Target, DNA-directed RNA polymerase subunit epsilon from Aerococcaceae: MIFKVIYQETKDQVPQRELSKSLYIEGESRNEVIEKLTQKTPYNVEFIQELDGEHLAYEQEHNPDYQVVEL

Starting design, a minibinder of 90 residues: MSRAEWRRMLRTGGWRDEIIETARQTLEEQGLSSAEARRLAREIGLAVANRYEREIREYGKDNMGAFTHLMEEMGADVLFAALRRVRASQ

Modelled complex:
């Protein structure tokens, strides 16, 4: 499954939508994705959403930076 | 989401109610009372929904993928706005 993750790069950062970033990651569950991010990044994860069907297709077509990250 | 749900949300405007409900749930999770969460959620949710109305009309009505993407963007906007309001009050 592909998940979209919205995060901030430091844990001390005041929540600011305009400074948030996103990444795409493959995992078998939301919990697996959380575990990978916690172990391998310092990111403050705010939002995780599974992408499927037409939503995933839309992201792939309309995000020129679309790339599944490898951790 | 099904195509029937997509068309229903566009026809009824129910997508606005979904954004408000997302804000309410976030605020309750952060500790606000039900009454405070409902009131603030309408303020935050309506503001976000109004900012996206044009994009919903122009892109979300013709493409279910675009609609779902816009709903996700609004959900993120609502989440950050809710967190900021709660943390500013602490």
């Amino acid at each position: 499954m592909i998940f979209k993750v919205i995060y901030q790069e430091t844990k001390d950062q005041v929540p600011q939508r305009e400074l948030s970033k996103s990444l795409y990651i493959e995992g078998e569950s939301r919990n697996e994705v959380i575990e990978k991010l916690t172990q391998k990044t310092p990111y403050n994860v705010e939002f995780i959403q599974e992408l499927d069907g037409e939503h995933l297709a839309y992201e792939q077509e309309h995000n020129p930076d679309y790339q599944v990250v490898e951790l | 989401m099904s195509r029937a749900e997509w068309r229903r949300m566009l026809r009824t405007g129910g997508w606005r109610d979904e954004i408000i409900e997302t804000a309410r749930q976030t605020l309750e999770e952060q500790g606000l009372s039900s009454a405070e969460a409902r009131r603030l959620a309408r303020e935050i949710g309506l503001a976000v929904a109004n900012r996206y109305e044009r994009e919903i009309r122009e892109y979300g009505k013709d493409n279910m993928g675009a609609f779902t993407h816009l709903m996700e963007e609004m959900g993120a906007d609502v989440l950050f706005a809710a967190l900021r309001r709660v943390r500013a009050s602490q």

The site on the target comprised strand residues (K4, I6, Q8, E46, F47, Q49), loop residues (Q13 to Q16, S20) and helical residues (R17, E54, H55, Y58, E59). The binder met it mainly through its fourth helix, from M64 to R87, with R3 reaching in from the first helix. Structures and binding outcomes alike were computed, not measured in the laboratory. Each candidate carried one change to the running best, which was initially the starting design.

## Candidate 1: position 83

By the model's reckoning, changing L to W at position 83 gave a weaker binder than the running best. L83 had rested against target P15, and the variant could not be placed on the target with confidence. The indole may have been too bulky beside this loop.

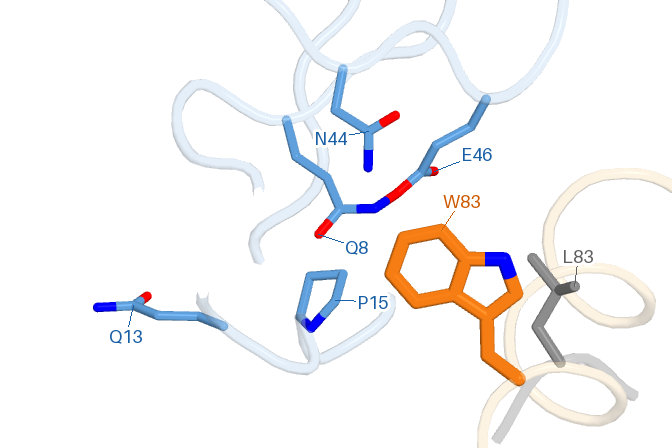
L to W at position 83, with the old side chain in gray, the new one in orange and target residues, including P15 and E46, in blue. The close-ups each come from a single predicted structure, whose polar contacts are dashed; the text follows the consensus of the predictions, so the two can differ.

## Candidate 2: position 64

The candidate with M to I at position 64 was expected to bind about as well as the running best. Both side chains lay against target E54, suggesting that this contact accepted either a flexible or a branched hydrophobic residue. M64 was retained.

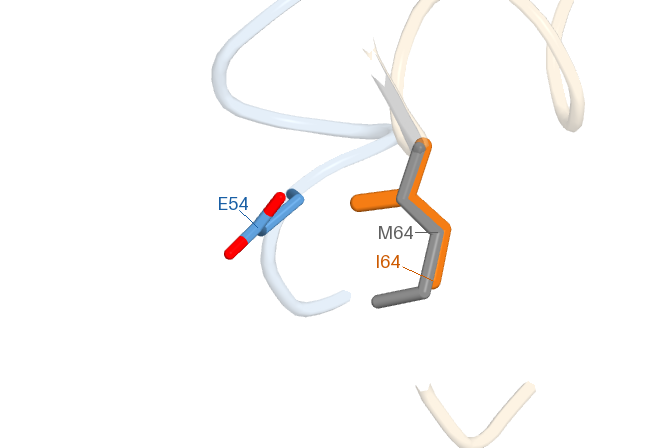
M to I at position 64, beside target E54.

## Candidate 3: position 69

The change was H to N at position 69, and the predicted effect on binding was strongly destabilizing. H69 had packed against target Y58 and formed a hydrogen bond to target E59. No reliable pose emerged for the variant. Asparagine can form hydrogen bonds, but perhaps lacked the reach and ring surface to serve both partners.

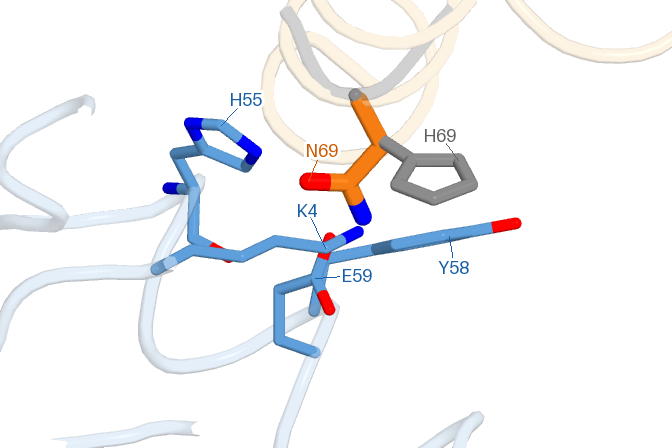
H to N at position 69, overlaid on the earlier design's pose, with target K4, H55, Y58 and E59.

## Candidate 4: position 69

Carrying H to W at position 69, the binder was greatly impaired in modelled binding relative to the running best. Its placement was again uncertain. A ring alone was evidently not enough, and histidine's size and polar geometry may have been what suited target Y58 and E59. H69 stayed.

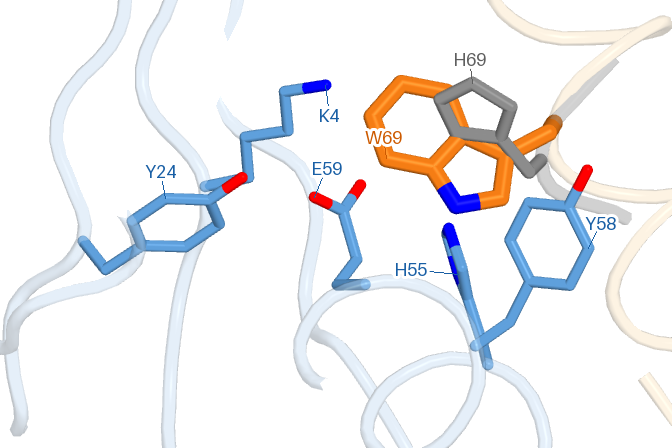
H to W at position 69, with target K4, Y24, H55, Y58 and E59.

## Candidate 5: position 83

The model rated the variant with L to K at position 83 a stronger binder than the running best. K83 preserved leucine's contact with target P15 and added a salt bridge to target E46. Lysine probably suited this spot because its methylene groups could lie against proline while its charged tip reached the carboxylate. This candidate became the running best.

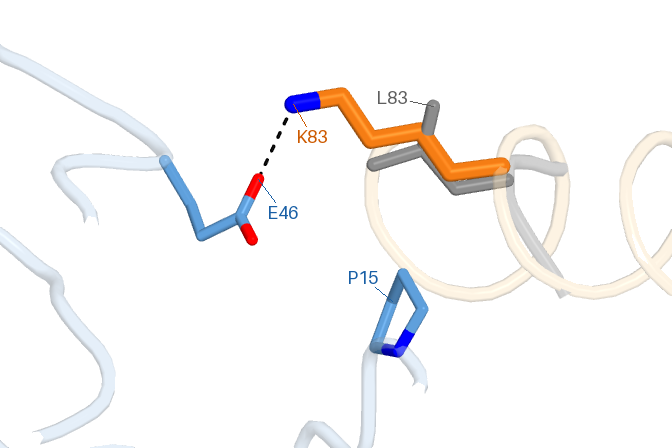
L to K at position 83, with target P15 and E46.

## Candidate 6: position 79

With L to W at position 79, the design was expected to bind far less avidly than the running best. L79 had sat against target E46 and F47, whereas the variant had no dependable pose. There was plausibly too little room for tryptophan between the binder helix and the target strand, and the change was dropped.

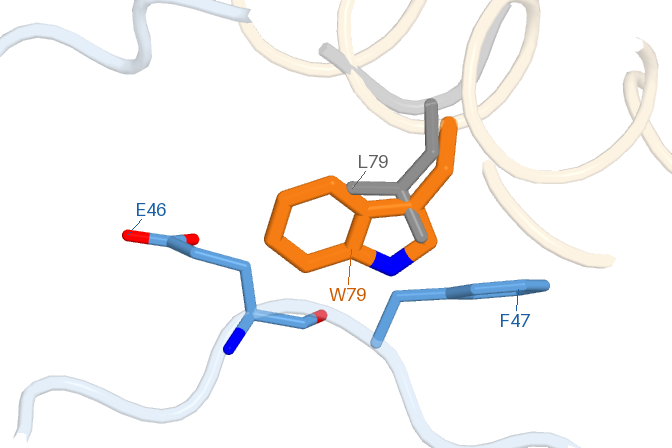
L to W at position 79, with target E46 and F47.

## Candidate 7: position 80

For F to A at position 80, the computed verdict was a large loss of binding. F80 had nestled among target I6, Q8, P15, Q16, R17, S20 and E46. The variant's position was unresolved, but a methyl group could hardly have replaced so broad a contact surface. F80 was kept.

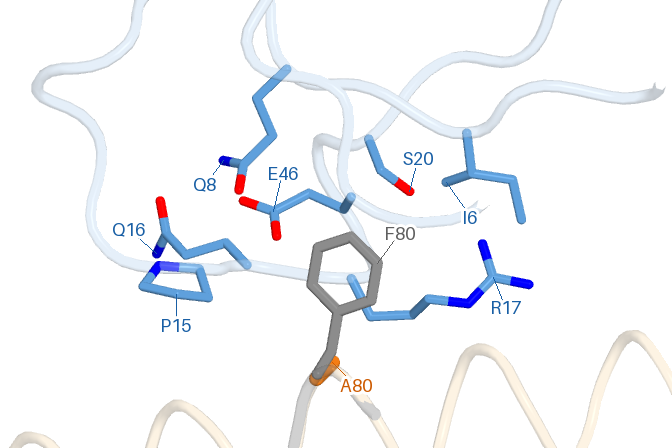
F to A at position 80, overlaid on the earlier design's pose, with target residues including I6, P15 and R17.

## Candidate 8: position 80

Bearing F to H at position 80, the binder was predicted to be severely impaired relative to the running best. No trustworthy pose was available to compare contacts. Histidine retained a ring, but a smaller and more polar one, which may have filled the space between the target's strands and loop poorly. The running best stood.

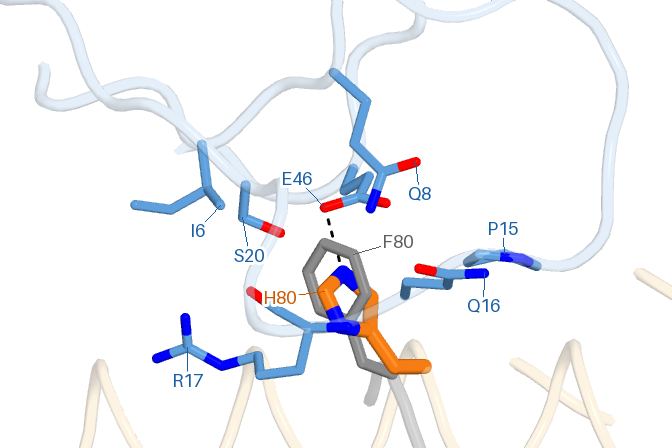
F to H at position 80, with target residues including I6, Q8, P15 and R17.

## Candidate 9: position 72

In the model's estimate, E to T at position 72 produced a stronger binder than the running best. E72 had contacted target K4, F47, Q49 and H55, forming a salt bridge with K4 but also lying near the negative charge of target E59. T72 packed only against Q49. Relief of charge repulsion may have outweighed the lost contacts, and the change was carried forward with K83.

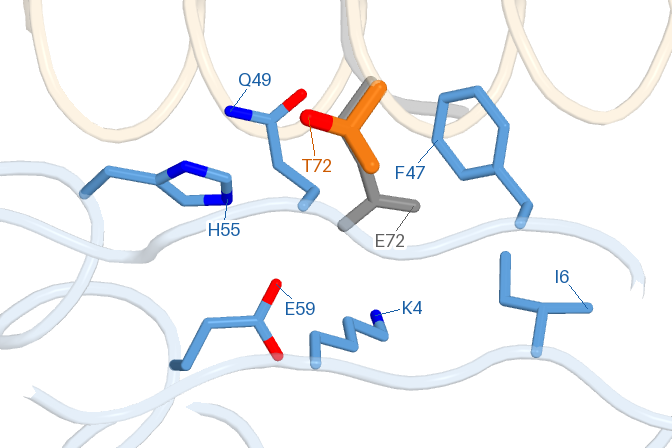
E to T at position 72, with target residues including K4, Q49 and E59.

## Candidate 10: position 68

The candidate with T to L at position 68 was expected to bind more avidly than the running best. Both residues touched target H55, so the contacts alone did not explain the gain. Leucine may have offered the ring more nonpolar surface, or steadied the binder through its greater helix propensity. L68 joined the running best.

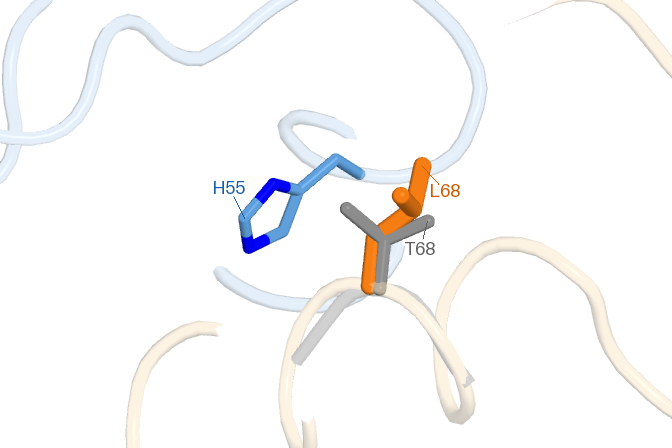
T to L at position 68, beside target H55.

## Candidate 11: position 68

The next change, L to P at position 68, was computed to be strongly destabilizing for binding. P68 still met target H55, as leucine had. Proline lacks the backbone amide hydrogen needed for helical hydrogen bonding, so disturbance of the fourth helix was a plausible cause. L68 was retained.

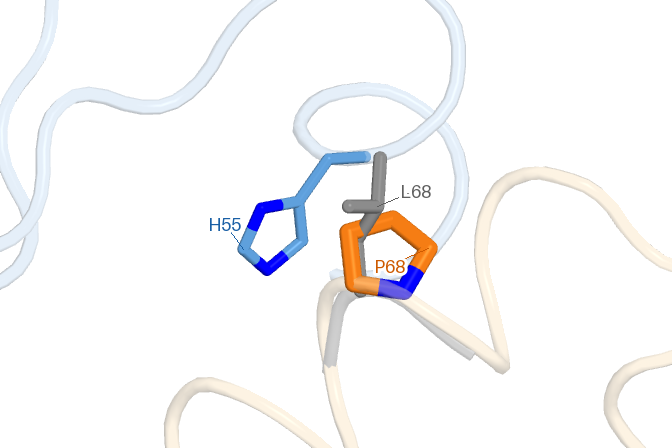
L to P at position 68, beside target H55.

## Candidate 12: position 84

Carrying R to W at position 84, the binder was essentially unchanged in predicted binding. R84 had donated a hydrogen bond to the backbone of target P15, while W84 only grazed target V14 and P15. That bond apparently contributed little, or the light contact offset its loss. The change was not adopted.

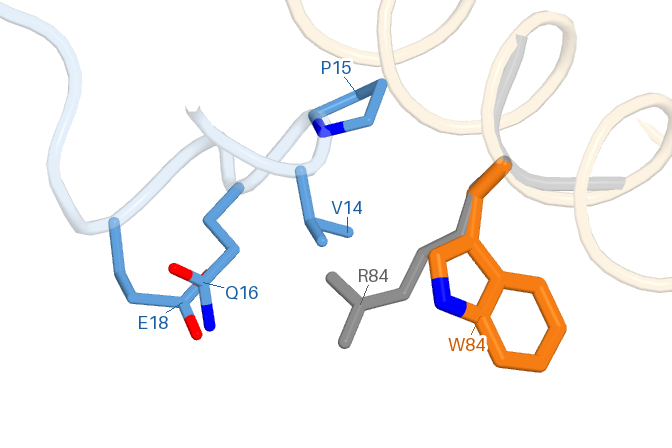
R to W at position 84, with target V14, P15, Q16 and E18.

## Candidate 13: position 80

By the model's reckoning, the variant with F to T at position 80 was a weaker binder than the running best. Of phenylalanine's target partners, T80 kept only R17, and binder K83 lost its salt bridge to target E46. Binder E73 gained a backbone hydrogen bond with target R17, while binder A76 and D77 gained packing against target I6 and R17, respectively. These additions seemingly could not replace the ring, and F80 stayed.

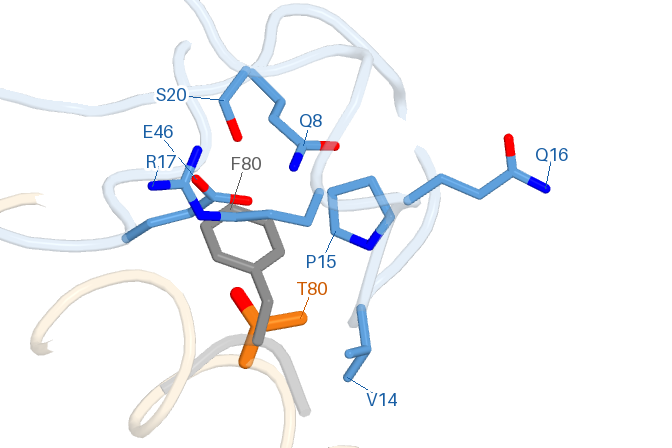
F to T at position 80, with target residues including P15, R17 and E46.

## Candidate 14: position 3

With R to N at position 3, the design was expected to bind much as the running best did. R3 had formed a salt bridge with target E54, whereas N3 made no persistent contact. The ion pair probably added little, as is common when water competes for both charges. R3 remained.

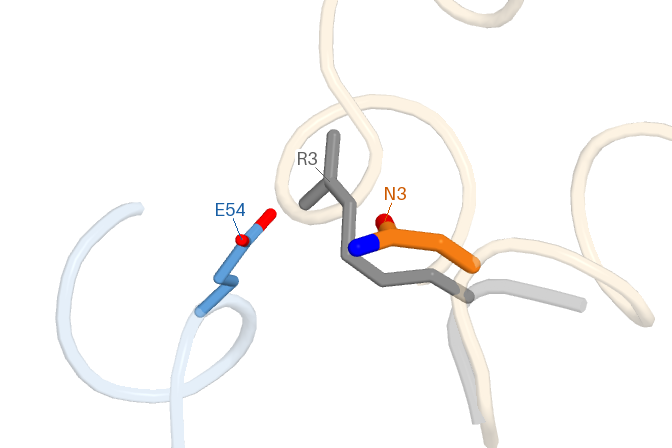
R to N at position 3, with target E54.

## Candidate 15: position 80

For F to E at position 80, the predicted verdict was strong destabilization of binding. E80 lay against target P15, Q16 and R17 and formed hydrogen bonds to the backbone of Q16 and R17, but gave up target I6, Q8, S20 and E46. Binder L79 lost target F47, and binder K83 lost its salt bridge, although binder E73 and A76 gained the same contacts as in candidate 13. The new hydrogen bonds probably could not repay the lost packing and the cost of a carboxylate near target E46. The change was discarded.

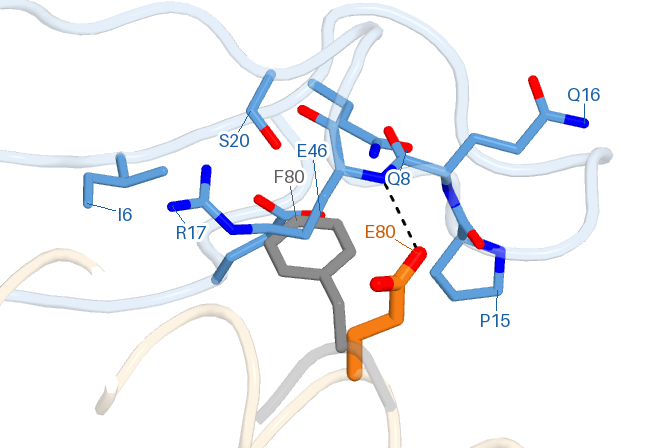
F to E at position 80, with target residues including P15, Q16, R17 and E46.

## Candidate 16: position 76

Bearing A to W at position 76, the binder fell far below the running best in computed binding. A76 had touched target R17, and W76 reached target I6 and S20 as well. However, binder F80 lost its contacts with target I6 and Q8, and binder E73 lost its salt bridge to target K4. Tryptophan appeared to gain its contacts by crowding out more useful ones, and A76 was kept.

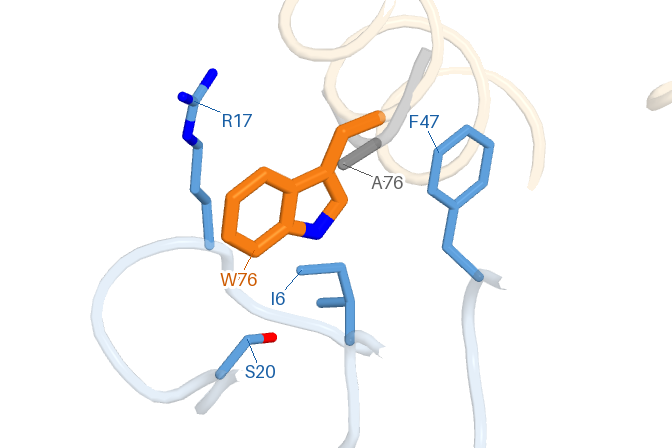
A to W at position 76, with target I6, R17, S20 and F47.

## Candidate 17: position 79

The model judged the variant with L to V at position 79 a stronger binder than the running best. Valine maintained leucine's contacts with target E46 and F47. In addition, binder A76 now packed against target I6 and F47, and binder K83 against target E46. The shorter side chain may have let the helix settle closer to the strands, consistent with the poor result for tryptophan here. V79 was carried forward.

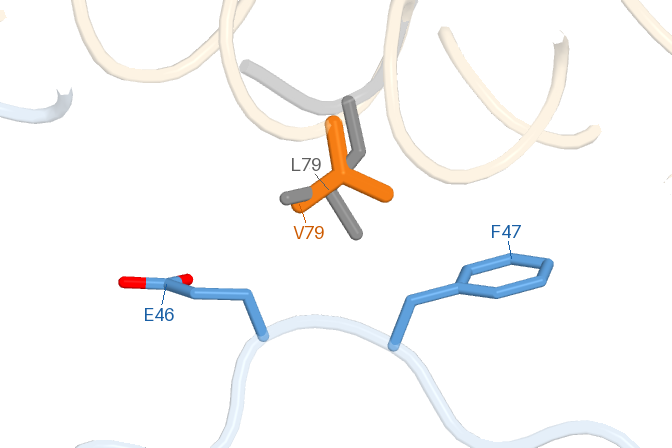
L to V at position 79, with target E46 and F47.

## Candidate 18: position 22

The candidate with T to W at position 22 was expected to bind much less avidly than the running best. T22, in the binder's second helix, had only brushed target F47, and W22 had no stable target contact. Binder Q30 gained packing against target F47 and a hydrogen bond to the backbone of target I48, and binder K83 gained one to the backbone of target E46. Meanwhile, binder R3, T72 and A76 lost contacts with target E54, F47 and I6, respectively. This pattern suggested that the added bulk indirectly altered how the binder sat. T22 stayed.

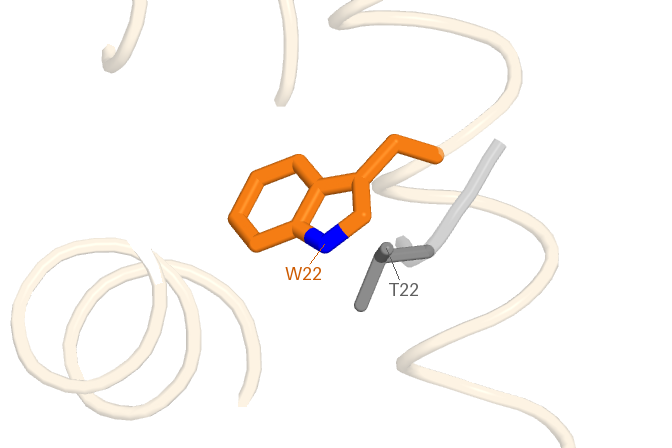
T to W at position 22, with the old binder overlaid on the new pose and no target residue near enough to draw.

## Candidate 19: position 80

The change F to H at position 80, now made alongside L68, T72, V79 and K83, was predicted to destabilize binding. H80 retained only target P15 and R17 among phenylalanine's partners. Binder A76 also lost its packing against target R17, and binder K83 its packing against target P15 and E46. The penalty was milder than in candidate 8, perhaps because the surrounding interface gave more support, but F80 was again retained.

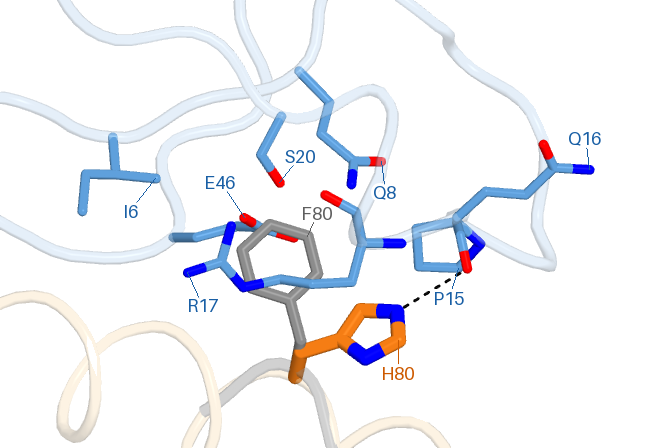
F to H at position 80, with target residues including I6, P15, R17 and E46.

## The final design and the target's preferences

The best design overall was candidate 17: MSRAEWRRMLRTGGWRDEIIETARQTLEEQGLSSAEARRLAREIGLAVANRYEREIREYGKDNMGAFLHLMTEMGADVVFAAKRRVRASQ

It combined T to L at position 68, E to T at position 72, L to V at position 79 and L to K at position 83. Its predicted binding was far better than that of the starting design, and its interface was modelled with confidence.

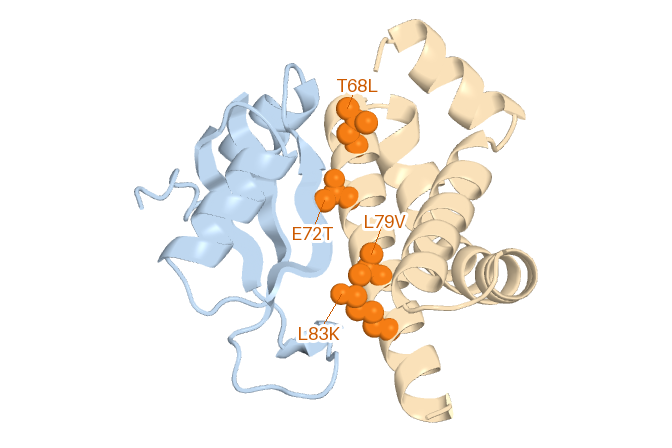
The whole final complex, with the target in pale blue, the binder in pale orange and side chains that differ from the start as orange spheres.

The predictions favored a binder helix lying close along the target, anchored by F80 between target I6 and the stretch from P15 to R17, and by H69 against target Y58 and E59. Position 80 did best with a large nonpolar ring, and position 69 with a compact ring capable of hydrogen bonding. Around them, the model preferred small hydrophobic residues at binder positions 76 and 79, leucine at 68 against target H55, a small neutral residue at 72, and lysine at 83 to pair with target E46. Binder E73 formed salt bridges with target K4 and R17, and binder D77 with R17, though neither position was varied. Binder positions 3, 64 and 84 each tolerated the one alternative tried.

The predictions disfavored smaller or more polar residues at binder position 80, asparagine at 69, proline at 68 within the binding helix, and glutamate at 72 near target E59. They also argued against adding bulk: tryptophan lowered predicted binding at positions 22, 69, 76, 79 and 83, and brought no gain at 84.